Side-chain swaps in a minibinder against a MalT-like TPR protein

The site posed a problem of mixed chemistry: a largely helical surface with leucines, isoleucines and methionines to be covered, interspersed with charged and polar groups that are costly to bury without partners. It belonged to a MalT-like TPR region domain-containing protein from Burkholderiales. All structures and effects described here were computed, not measured.

Target sequence: MPRPSPLRRRSWALALLACLGSAHAAWMPDGPDADAPSSSTHRVFEAFVQAAPPCSGATLSEAVQLIYEQDAPAQALALAQQCVREAHSQGNAVKRLIAVRIQALLAMRFRDLDTLHQAGQALIQQRVLPEYVPDGHMCLAFTCLAQGDTQCARRHLTEARAQFTALRIDHALDQLAPLEQALLHMESQDAAR

Starting binder: MTFSEESGESLEDFLERAFIEEHIPWMQEEYEARERRAESPEDREIVELLRRVLEILLRYRGR

Backbone model:
Amino acid sequence: MPRPSPLRRRSWALALLACLGSAHAAWMPDGPDADAPSSSTHRVFEAFVQAAPPCSGATLSEAVQLIYEQDAPAQALALAQQCVREAHSQGNAVKRLIAVRIQALLAMRFRDLDTLHQAGQALIQQRVLPEYVPDGHMCLAFTCLAQGDTQCARRHLTEARAQFTALRIDHALDQLAPLEQALLHMESQDAAR
Amino acid sequence: MTFSEESGESLEDFLERAFIEEHIPWMQEEYEARERRAESPEDREIVELLRRVLEILLRYRGR
């Protein structure tokens, strides 16, 4: 199976340990990040010594672009994670949740199951945007399918469908269908053993 | 979108592609709804954030 090895937690674990302290206090729109060549660097390690750029639509757009144009998943995830932290410190729950959704898309794109699981749980555990809760269940279902755990995937897909139905979200069933197909495929393979 | 073992695409590749591509219409609908309702500077910041992300996702759709 010719896929790059997922970022198995080693890079983000180092970033988590390095992010404590004054990095938050150094956030400025035009400040230290303008002085640092940080666009291609692994931002989670750099946070120990300097501020990350302020989160904006440009920041999240750059994170998505890094995946597709430069195959730089660690940099993309670091930008998304920084946006999550910044929006949290600002008390901006909607911005934070949008950044978490982008984090999930990035984690999906390069198969970082730990990040995808954490993003999915964050979406499930919040009450600010009820329509993002079933999206979190889809993240966890994908993680379960990637691990071969069909019972886990079925629980989360059943919950996602129930919540999308209750919210009457027009496109939700289209999002569920590929995951449900994958589940049925895997269940049929299990049955054939 | 339909998974088939005969296509040669792995289930993992299918799920990645499907998850990302099916997410775009939902985000588009959210953007349009928020744009219609935007009144505060905070609302407009969120609308601009979604617009920028959608712009990139749409550029790479199907790649």

The 63-residue binder laid two helices and an N-terminal loop against the target. It served as the first incumbent, the best design so far, on which each mutant was built and against which it was compared.

The I56N mutant was a poorer predicted binder. In the binder's second helix, Ile56 had rested against target Ser61, Val64 and Gln65. Asparagine kept Val64 and hydrogen-bonded to Ser61, but these bonds apparently did not repay the lost nonpolar surface.

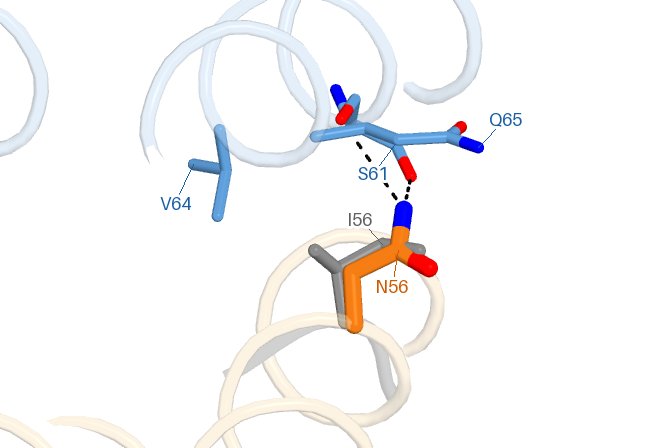
I56N beside target Ser61, Val64 and Gln65, with the old side chain gray, the new one orange and target residues blue. The close-ups each come from a single predicted structure, whose polar contacts are dashed; only those that persist from model to model count as bonds in the text.

With F19I, in the first helix, the modelled interface deteriorated sharply. The phenylalanine had lain against target Leu105, Met108 and Met138; isoleucine kept only Met108, turning to Phe142 and Leu179. A shorter, branched side chain probably could not fill the ring's space.

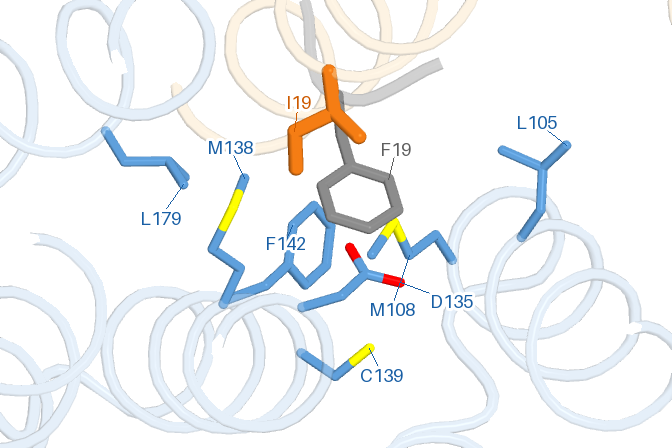
F19I with target Leu105, Met108, Met138, Phe142 and Leu179.

L15Y, one turn earlier, gave a poorer predicted binder. Tyrosine retained the leucine's contacts with target Phe142, Leu145 and Leu179 but lost Ala182, and the binder's loop lost hydrogen bonds. A bulky ring with a polar tip seemed ill suited to this greasy patch.

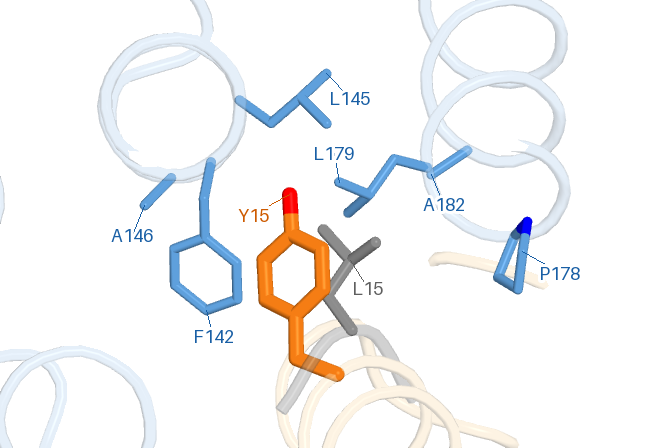
L15Y with target Phe142, Leu145, Leu179 and Ala182.

L57Y left the modelled interface about the same. This second-helix position traded target Val64 for Leu105, one nonpolar partner for another, which may explain the tolerance. The incumbent stayed.

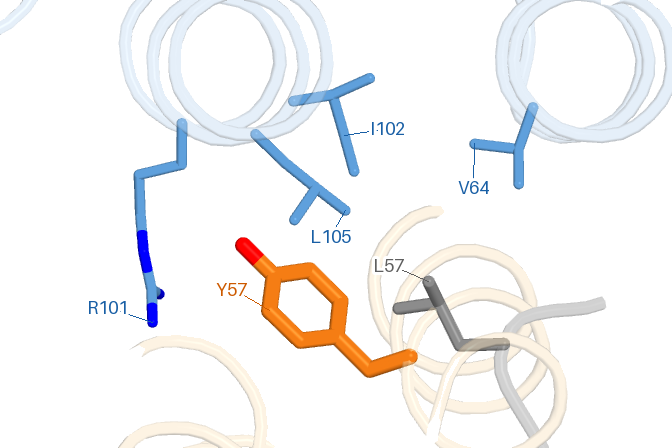
L57Y with target Val64 and Leu105.

The L50Y mutant was a much poorer predicted binder. Like the leucine, tyrosine touched target Ile98, and it added a hydrogen bond to Tyr132. However, the pose shifted and the binder's loop lost hydrogen bonds, suggesting that the ring did not fit the original arrangement in the middle of the second helix.

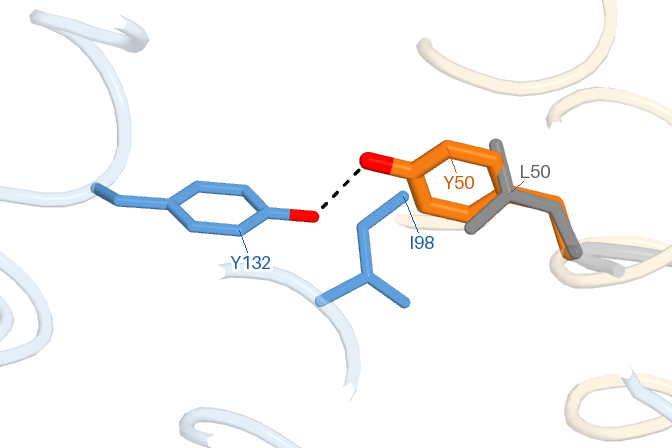
L50Y with target Ile98 and Tyr132, the old binder laid onto the new pose.

R52N made little difference to predicted binding and was not kept. The second-helix arginine had lain over target Gly57 and Ala58; asparagine held Gly57 and gained a backbone hydrogen bond with Ser61. The positive charge, which had no salt bridge to the target, appeared dispensable.

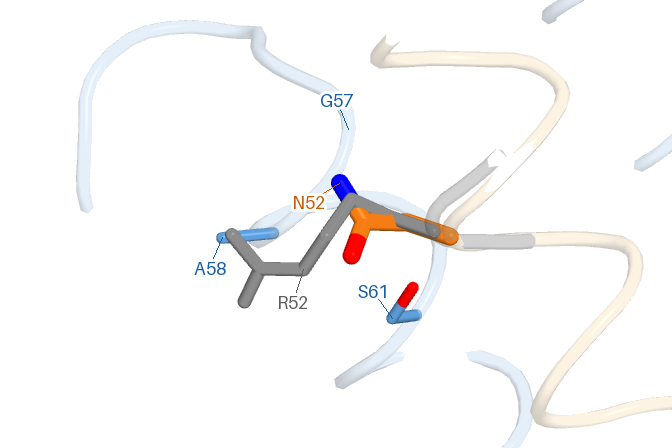
R52N with target Gly57, Ala58 and Ser61.

With E5Y, in the binder's loop, the modelled interface deteriorated. Glutamate had hydrogen-bonded to target His185 and Gln189, whereas tyrosine merely leaned on His185. The pose moved and binder Phe3 lost contacts too, so the carboxylate may have been tethering the loop.

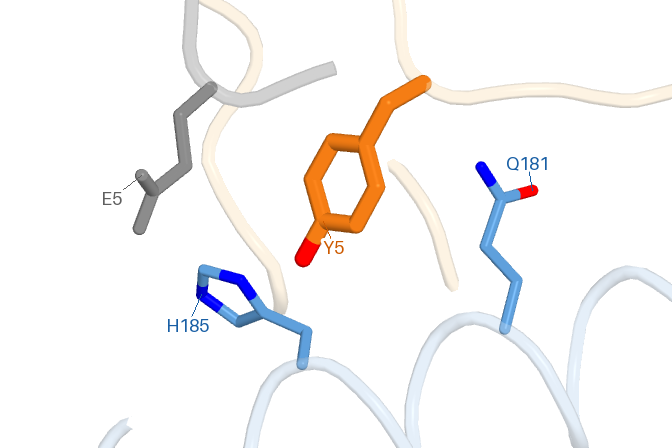
E5Y with target Gln181 and His185, the old binder laid onto the new pose.

R34Q produced a far poorer predicted binder. The first-helix arginine had only grazed target Val94, Leu129 and Glu131. Glutamine met Ile98 in a shifted pose, and binder Asp13 and Glu16 lost their salt bridges to target Arg111. The arginine's faint contacts did not explain so large an effect.

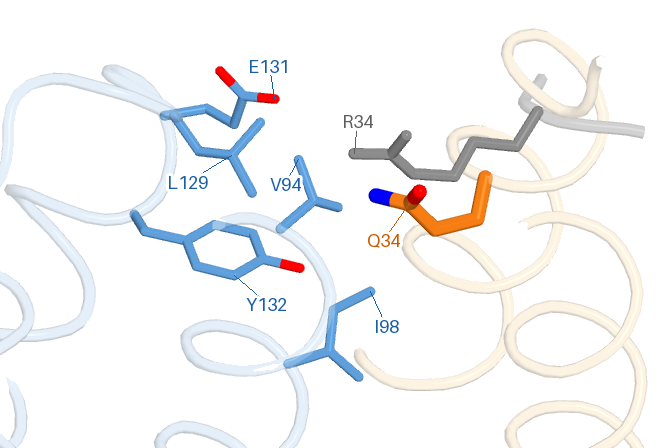
R34Q with target Val94, Ile98, Leu129 and Glu131.

The modelled interface deteriorated with E22D. In the first helix, glutamate had touched target Asp174 and Gln175, despite sharing the charge of the former. Aspartate escaped that close approach but touched only Gln175. Reach seemed to matter more than relief from repulsion.

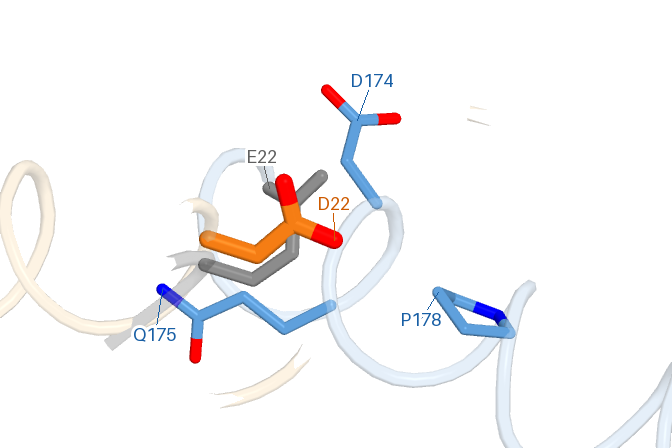
E22D with target Asp174 and Gln175.

The L11A mutant was a far better predicted binder and became the incumbent. Early in the first helix, leucine had contacted target Ala182 and Met186; alanine sat against Leu145 instead. The pose shifted, bringing binder Glu12 onto target Phe142 and Leu145, although the loop gave up hydrogen bonds. Removing bulk probably let the helix settle into a better position.

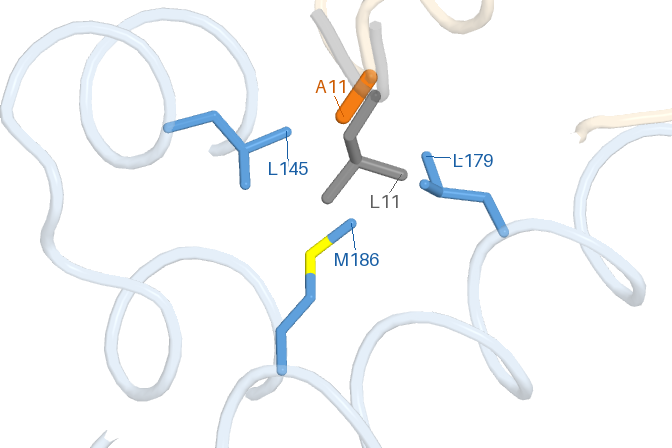
L11A with target Leu145, Leu179 and Met186, the old binder laid onto the new pose.

With E12R, made on this Ala11 background, the modelled interface deteriorated greatly. The glutamate had nestled against target Arg111, Phe142, Leu145 and Ala146, hydrogen-bonding to the Ala146 backbone. Arginine lost all of this and put a positive charge near Arg111. Repulsion and lost packing together plausibly drove the accompanying change of pose.

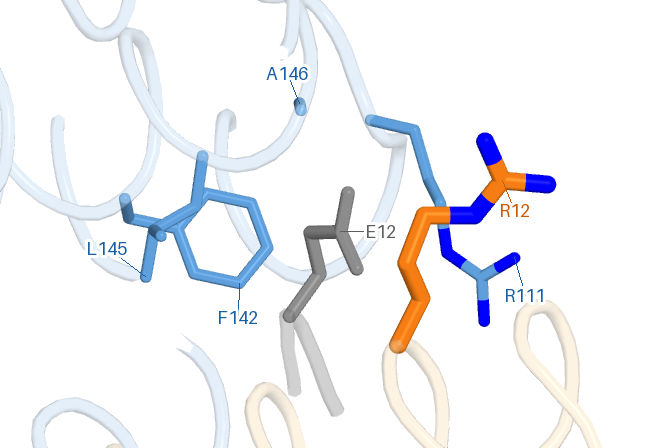
E12R with target Arg111, Phe142, Leu145 and Ala146.

W26I gave a better predicted binder and was carried forward alongside Ala11. Tryptophan and isoleucine at this first-helix position both touched target Glu131 and Ile169, so their own contacts did not explain the gain. The smaller residue may have allowed closer seating, since binder Arg34 now reached target Val94 and binder Arg52 reached target Ala58.

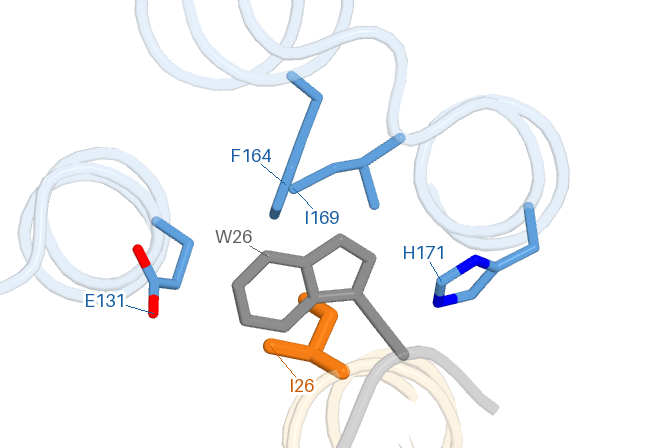
W26I with target Glu131 and Ile169.

The V53F mutant was a much poorer predicted binder. Valine had fitted against target Leu60 and Ile102 from the second helix. Phenylalanine kept Ile102 and reached Leu79, Ala80, Cys83 and Leu106, but the pose changed and binder Ala11 and Glu12 each lost a contact. The ring likely found room at the expense of the fit elsewhere.

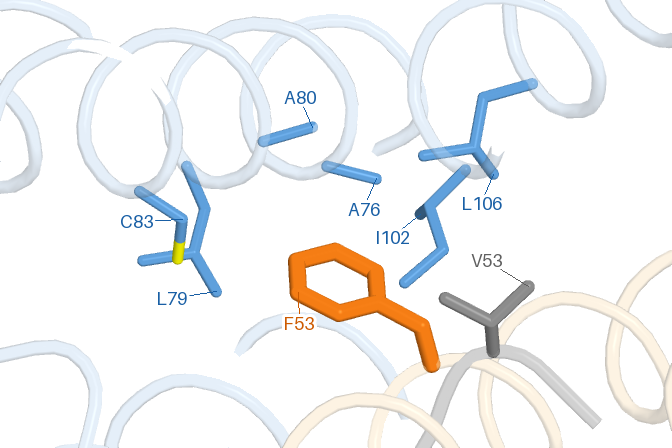
V53F with target Leu79, Ala80, Cys83, Ile102 and Leu106, the old binder laid onto the new pose.

Predicted binding barely moved with I46L, and the incumbent stood. The second-helix isoleucine had touched target Val94 and Lys95, while leucine touched only Val94. Similar size and hydrophobicity apparently sufficed.

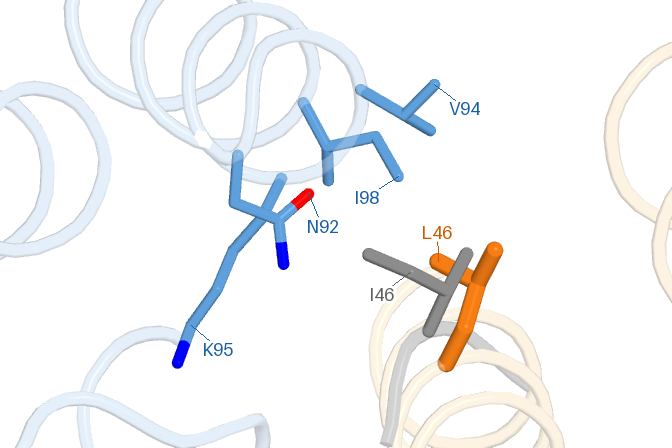
I46L with target Val94 and Lys95.

A18S left the modelled interface essentially unchanged and was set aside. Alanine, in the first helix, had just brushed target Met138 and Gln175. Serine added a hydrogen bond to the Gln175 backbone, which perhaps only offset the cost of taking its hydroxyl out of water.

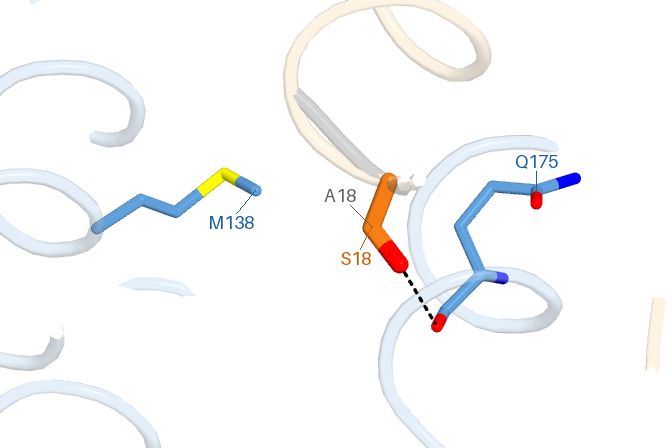
A18S with target Met138 and Gln175.

The E16Y mutant was about as good a predicted binder as the incumbent and did not replace it. Tyrosine preserved the first-helix glutamate's hydrogen bond to target Tyr68 and its contacts with Met108 and Arg109, adding Leu105. In this pose the glutamate no longer formed salt bridges, which may be why its charge could be spared.

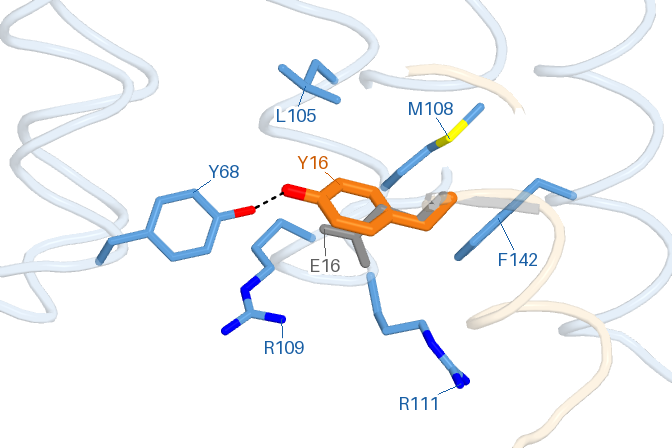
E16Y with target Tyr68, Leu105, Met108 and Arg109.

The best design overall carried L11A and W26I. It was a far better predicted binder than the start, and its interface was modelled with confidence.

Final binder: MTFSEESGESAEDFLERAFIEEHIPIMQEEYEARERRAESPEDREIVELLRRVLEILLRYRGR

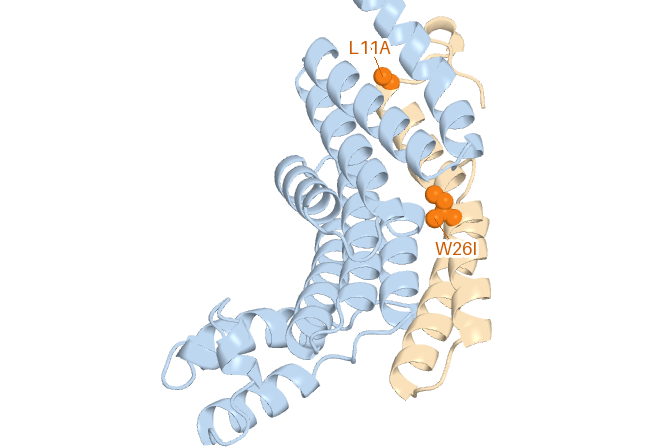
The whole final complex, with the target pale blue, the binder pale orange and the side chains changed by L11A and W26I as orange spheres.

In the first helix, the predictions favored an aromatic Phe19 against target Leu105, Met108 and Met138, an aliphatic Leu15 against target Phe142 and Leu179, and less bulk at binder positions 11 and 26. They favored an acidic Glu12 beside target Arg111, the full length of Glu22, and Arg34 despite its sparse contacts. Loop Glu5 was preferred to tyrosine, though this was tested only in the starting pose.

In the second helix, the predictions favored aliphatic side chains: binder Leu50 on target Ile98, Val53 on target Leu60 and Ile102, and Ile56 on target Val64. Binder positions 16, 18, 46, 52 and 57 each tolerated the one swap tried. The predictions argued against aromatic rings at binder positions 15, 50 and 53, a positive charge facing target Arg111, and giving up a nonpolar fit for an extra hydrogen bond.